Side-chain changes at a nanobody interface with an antibiotic biosynthesis monooxygenase

The starting design was a 125-residue nanobody (VHH) that sat against strands, helices and a loop of an antibiotic biosynthesis monooxygenase from Bacteroidota, mainly through CDR2. All structures and outcomes described here were computed, and none was tested experimentally.

Target sequence, possibly one domain of the protein: MITVKVTYTVQPAFAQQNLENIRRFMKDFREMEGFQYAVYTSADGNTFTHISHHNDAAVQQRVLAVPSFLAFQQQRDASGLTGEPQIEVLHLADAVRPII

Starting nanobody: QVQLVETGGGLVQTGGSLRLSCKASGRTDEIFAVGWFRQAPGKERDFVAKIVLVVGYPTYADSVKGRFTISRDNASNMVYLLMNNLKPEDTAVYYCAAAVKRSGDLRNPENYDYWGQGTQVTVSS

Co-folded model of the target and the binder:
Amino acid sequence: MITVKVTYTVQPAFAQQNLENIRRFMKDFREMEGFQYAVYTSADGNTFTHISHHNDAAVQQRVLAVPSFLAFQQQRDASGLTGEPQIEVLHLADAVRPII
Amino acid sequence: QVQLVETGGGLVQTGGSLRLSCKASGRTDEIFAVGWFRQAPGKERDFVAKIVLVVGYPTYADSVKGRFTISRDNASNMVYLLMNNLKPEDTAVYYCAAAVKRSGDLRNPENYDYWGQGTQVTVSS
């Protein structure tokens, strides 16, 4: 299982648009299998954390290639982020229930 | 424990293209990111591009954005730098580097743990 955490902060003026772009790719993700994907926001709504779990690299490659997800990335990256997205590989230590 | 070998350098005319390759071997499962850096004579080693391997996320120096493309093939342990619309100021020795840590600014060469030997790129006018 491949687990990735991505954290980034958008300019406040882009936060609502970023959420709309996320809703669009989440619609497409809901029609796909073999992974779990959750998006969290900070209290001020400007910092986003994406946590994903994929059964394997093949599933992850398909998810990362979804056109609505690529469009989200392009718009976020063009919005004037204050810093690069922080990307971290996580390893599952324990869970109360199966993640996938 | 990681070895890096660059290939694909050479002489090209202004406006030309080259593709550099970086082959990783050894403990390649430890690599978080691969970066390309370049050094012209008498200058410091400058950031060109990097890619976070697990997700294929690229970052570019402003001077090469839109002209250069970094990509990876994790199955073959290859990272590529496709260089289009080359200019004389792109002339340098190009190095690939691997970071096994996620700490620090990966535009900074000091945060990379392993380095290749470099490949010369010369852009003639």

Residues are numbered sequentially along each chain, not by an antibody scheme. On the target's strands, I87 met binder F32 of CDR1 and V52, V55 and Y57 of CDR2. Binder V54 and V55 covered target V4, while V54 also touched V89 and made a backbone hydrogen bond to Q60. Binder Y57 lay against target P85 and hydrogen-bonded to helical D77. The target's loop residue E84 touched binder T59 and formed salt bridges with K50 and with R107 of CDR3, and binder R102 rested on target E88. Each design was made from, and compared with, the best so far, called the incumbent.

The first design was V52→T/V54→D/Y57→S/T59→R, and its predicted binding deteriorated sharply. It could not be placed reliably on the target. Polar side chains had replaced those covering target V4, I87 and V89, which probably disfavored burial of that nonpolar surface.

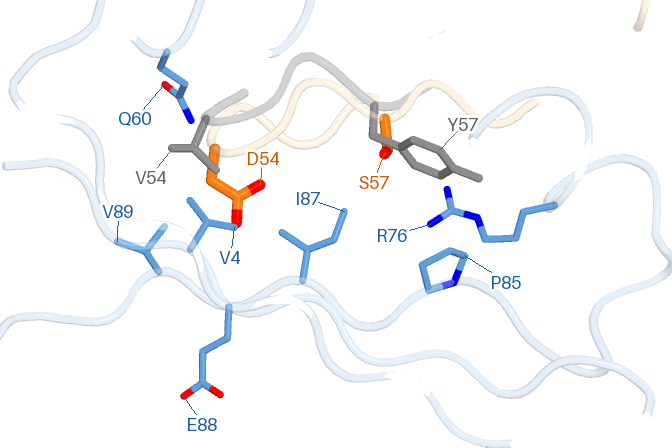
V54→D and Y57→S laid onto the earlier pose near target V4, Q60, P85 and I87, with old side chains gray, new ones orange and target residues blue. Only one of the repeated predictions is pictured each time, with dashes for its possible hydrogen bonds; only those that persist from model to model count as bonds in the text.

With R102→Q/S103→N, the modelled association seemed to improve. Where arginine had rested on target E88, Q102 lay against V89 and hydrogen-bonded to its backbone, a suitable role for a neutral amide beside a strand. Position 103 had no stable contact before or after, so glutamine was the likelier cause, though it was not tested alone. This design became the incumbent; in it, binder F32 also reached target V89, and T59 hydrogen-bonded to E84.

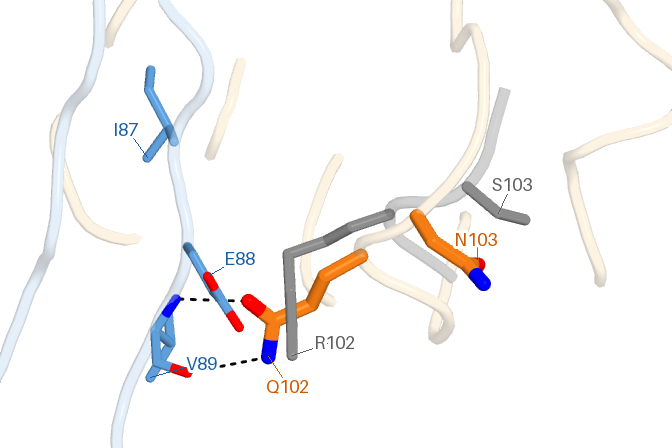
R102→Q and S103→N beside target I87, E88 and V89.

Carrying F32→G/Y57→F, the binder was greatly impaired in predicted binding. No dependable pose emerged. Glycine removed the ring covering target I87 and V89, and phenylalanine lacked the hydroxyl that had bonded to D77; either loss could have mattered.

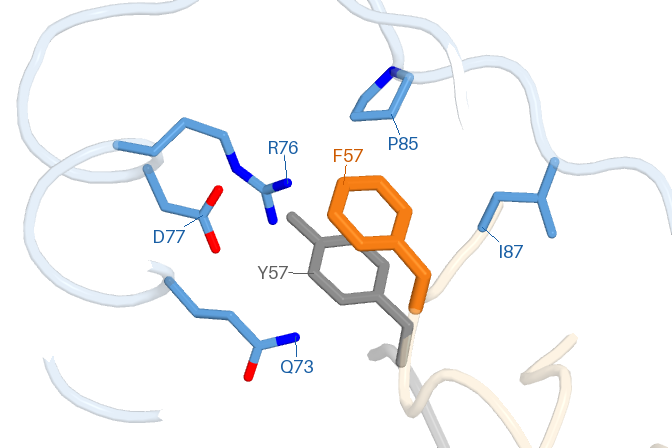
Y57→F near target R76, D77, P85 and I87.

V55→A/T59→W was predicted to make the binder much less potent at binding. Alanine still touched target I87 but fell short of V4. Tryptophan spread over L81, E84 and P85, giving up the hydrogen bond to E84. Binder Y57 gained contact with R76, and Q102 left V89 for Q86 and the backbone of I87. The new contacts apparently did not repay those lost.

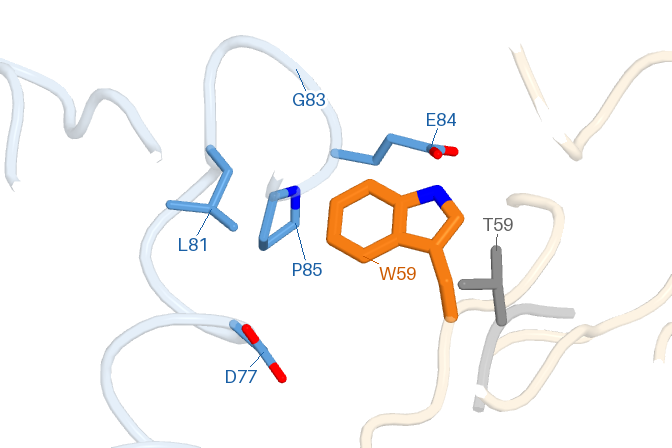
T59→W near target L81, E84 and P85.

The Y57→H/R107→K variant showed poorer predicted binding. Histidine remained against target P85 and I87 but no longer reached D77. Lysine only grazed E84, suggesting that positive charge alone could not replace the reach and broad guanidinium group of arginine.

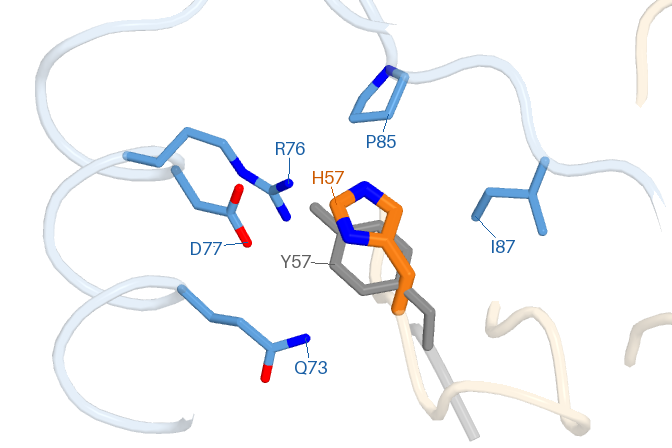
Y57→H near target D77, P85 and I87.

For V54→T/Y57→H, computed binding was far lower. The complex had no trustworthy arrangement. Threonine resembles valine in shape but would bring a hydroxyl against target V4 and V89, a plausible penalty on top of shortening residue 57.

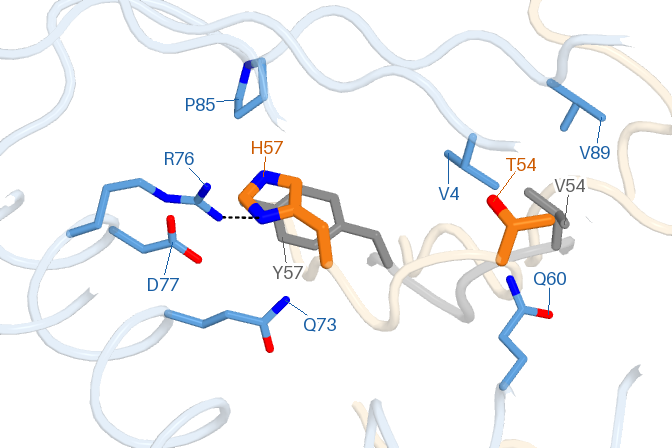
V54→T and Y57→H near target V4, V89, D77 and P85.

The next design, F32→M/K50→Y, deteriorated greatly in predicted binding. Its placement was uncertain. Tyrosine could not reproduce the lysine's salt bridge to target E84, and flexible methionine may have covered I87 and V89 less well than a ring.

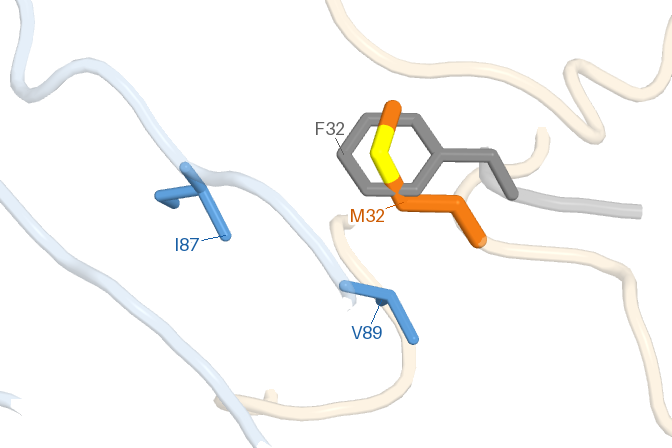
F32→M beside target I87 and V89.

With K50→R/V52→F/Y57→F/R107→Y, the modelled association seemed to weaken severely. No reliable pose was found. The mutations removed a charged partner of target E84 and the hydroxyl directed at D77, while the ring at 52 may have crowded I87.

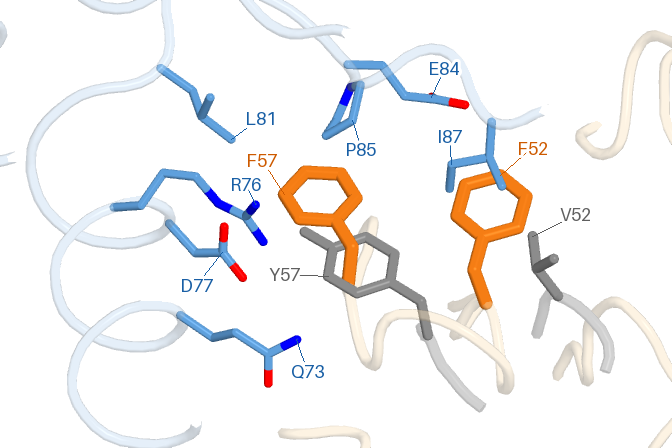
V52→F and Y57→F near target D77, E84, P85 and I87.

Carrying F32→Y/K50→R/Y57→E/T59→N, the binder was heavily impaired in computed binding. Its position on the target was unresolved. Glutamate at 57 would bring negative charge toward target D77 and strip aromatic cover from P85 and I87, though the individual mutations could not be judged separately.

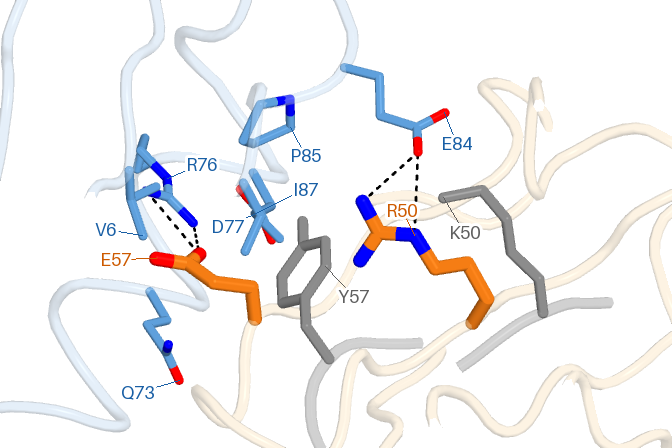
K50→R and Y57→E near target D77, E84, P85 and I87.

V52→T/V54→N/V55→Q/Q102→I was expected to leave the binder far less potent. It yielded no credible complex. The valines facing the target's nonpolar strands all became polar, while isoleucine at 102 offered no side-chain hydrogen bond to the V89 backbone, so both sites probably received unsuitable chemistry.

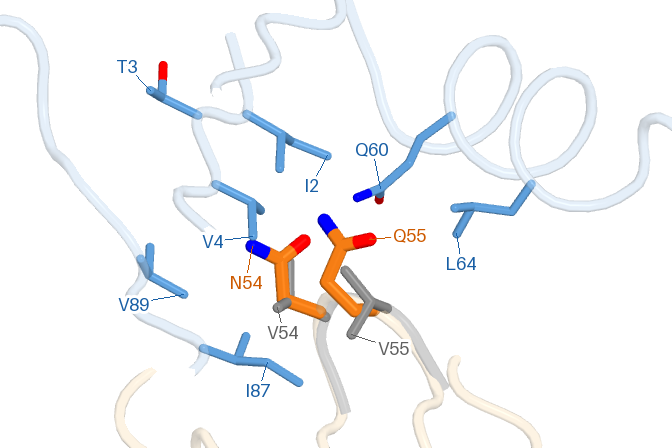
V54→N and V55→Q laid onto the earlier pose near target V4, Q60, I87 and V89.

The G56→D/V100→I/Q102→S/E110→N variant showed poorer modelled binding. Positions 56, 100 and 110 made no lasting target contact in either form. Serine at 102 merely brushed target I87, E88 and V89 and lost the backbone hydrogen bond, suggesting that it was too short, although indirect effects of the other mutations remained possible.

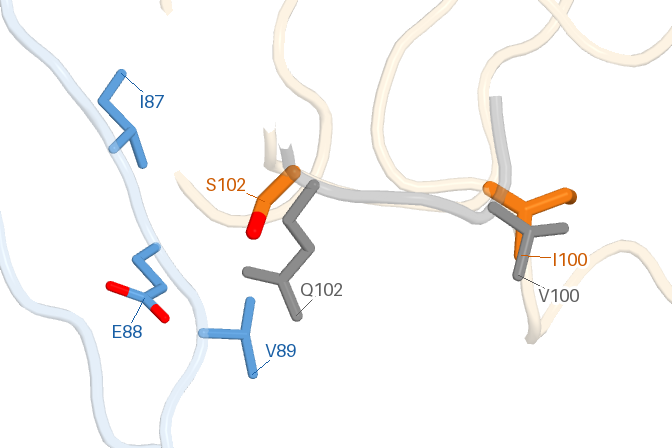
V100→I and Q102→S with target I87, E88 and V89.

For Y57→F/R107→L, predicted binding was much lower. Phenylalanine stayed against target P85 and I87 but lost D77, and uncharged leucine scarcely met E84. Nonpolar contact seemed insufficient without the polar links to these acids.

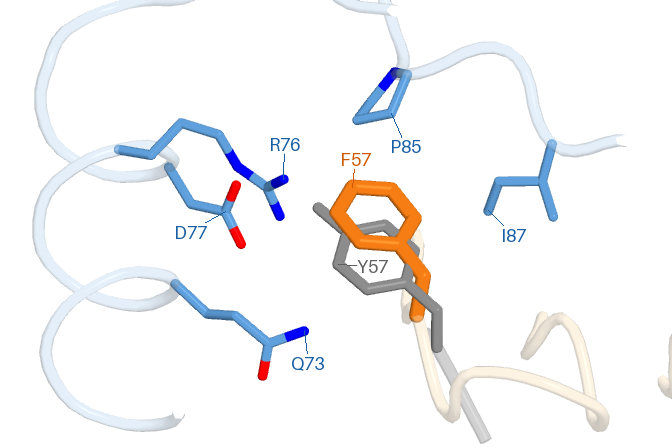
Y57→F near target D77, P85 and I87.

F32→M/Y57→D followed, and computed binding deteriorated steeply. The binder could not be positioned with confidence. Both rings flanking target I87 were gone, and aspartate would offer little cover to P85 while possibly repelling D77.

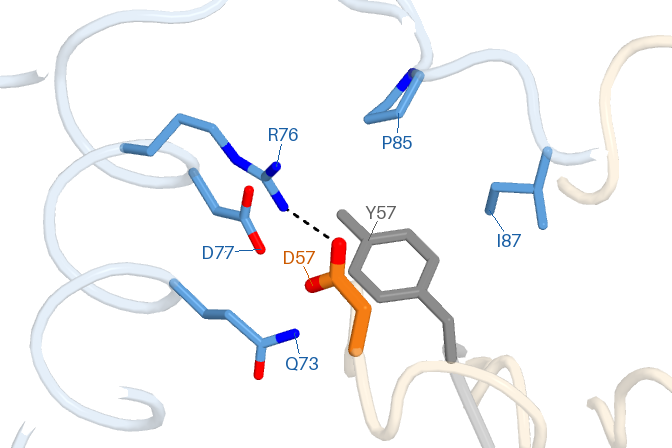
Y57→D near target R76, D77, P85 and I87.

With Y57→N/T59→A, the predicted association seemed to deteriorate greatly. Asparagine hydrogen-bonded to target R76 instead of D77, alanine lost E84, and the pose shifted. New hydrogen bonds joined the binder's V55 backbone to target Q73, binder N74 to target Q61, and binder Q102 to the target's P85 backbone. However, V55 left V4 and Q102 left V89, so these scattered bonds apparently could not replace the original fit on the strands.

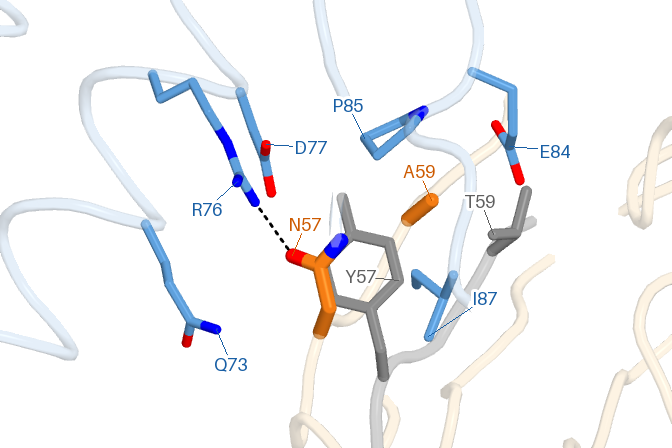
Y57→N and T59→A near target R76, D77, E84 and P85.

Carrying T28→V/V54→L/Q102→Y/R107→K, the binder was severely impaired in modelled binding. No pose was well supported. Binder T28 had made no persistent contact, so the likelier causes were larger side chains at 54 and 102, both beside target V89, and loss of the arginine at E84.

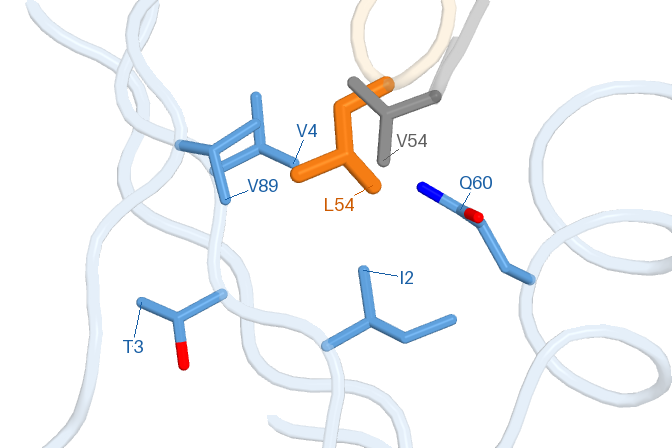
V54→L laid onto the earlier pose near target V4, Q60 and V89.

V52→A/V54→F/V55→D/Y57→R was predicted to render the binder far less potent. Its binding geometry remained undetermined. Alanine would reduce cover of target I87, phenylalanine might crowd V4 and V89, and the charges at 55 and 57 would face largely nonpolar surface.

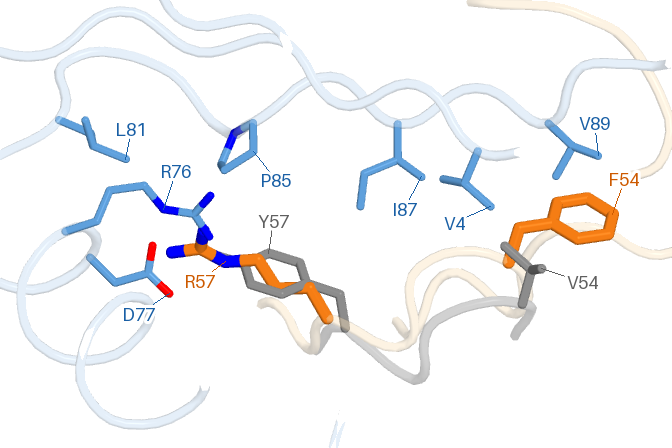
V54→F and Y57→R laid onto the earlier pose near target V4, D77, I87 and V89.

The F32→Y/V52→I/V55→M/G104→L variant showed better predicted binding. Tyrosine kept the contact with target V89 and added a hydrogen bond to the I87 backbone. Isoleucine stayed on I87, while the longer methionine retained V4 and I87 and reached V6. Position 104 remained without stable contact, but neighboring binder N103 gained a hydrogen bond to target E88. Fuller nonpolar coverage and added hydrogen bonds plausibly explained the gain, though no mutation was isolated. F32→Y had also appeared in a much poorer design, whose decline may therefore have come from its other mutations. This variant became the incumbent.

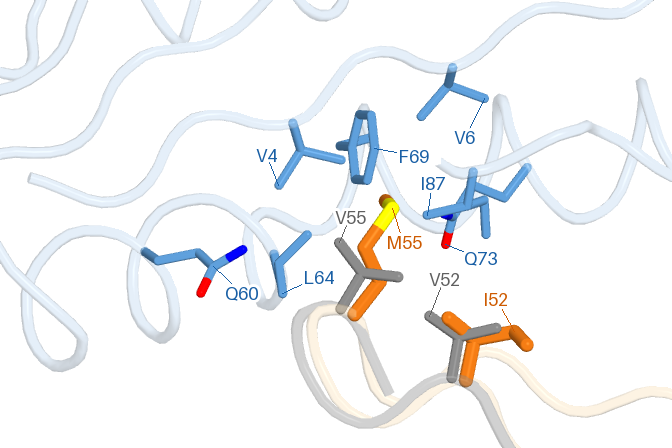
V52→I and V55→M near target V4, V6 and I87.

The best design overall thus carried F32→Y/V52→I/V55→M/R102→Q/S103→N/G104→L. It had a confidently modelled interface and was predicted to bind far better than the starting design.

Final nanobody: QVQLVETGGGLVQTGGSLRLSCKASGRTDEIYAVGWFRQAPGKERDFVAKIILVMGYPTYADSVKGRFTISRDNASNMVYLLMNNLKPEDTAVYYCAAAVKQNLDLRNPENYDYWGQGTQVTVSS

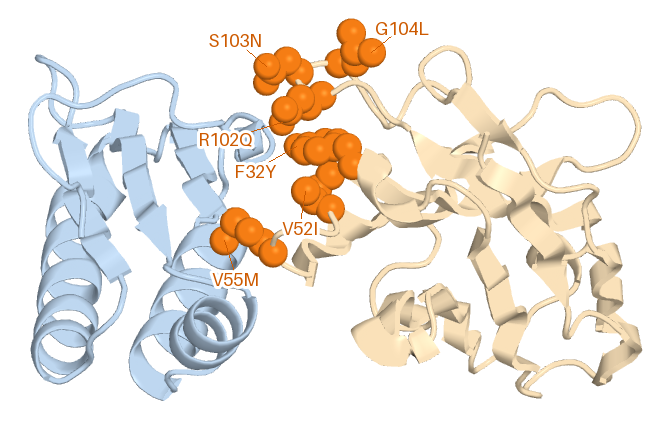
The final complex, with the target pale blue, the binder pale orange and side chains differing from the start as orange spheres.

For this target, the predictions favored aliphatic cover of the strand residues V4, V6, I87 and V89, supplied by binder I52, V54 and M55. Around that core they favored side chains able both to lie against the target and to hydrogen-bond with it: Y32 and Q102 at the backbone of target I87 and V89, and Y57 spanning P85, I87 and D77. Binder N103 added a bond to target E88, while target E84 was best served by K50 and R107, with T59 alongside. Because mutations always came in groups, the case for each position remained an inference. The predictions disfavored designs that put polar or charged residues at 52, 54 or 55, aromatic bulk at 52 or 54, a nonaromatic residue at 32, or a short side chain at 102. Every design that replaced K50, V54, Y57, T59 or R107, even conservatively, was predicted to bind less well.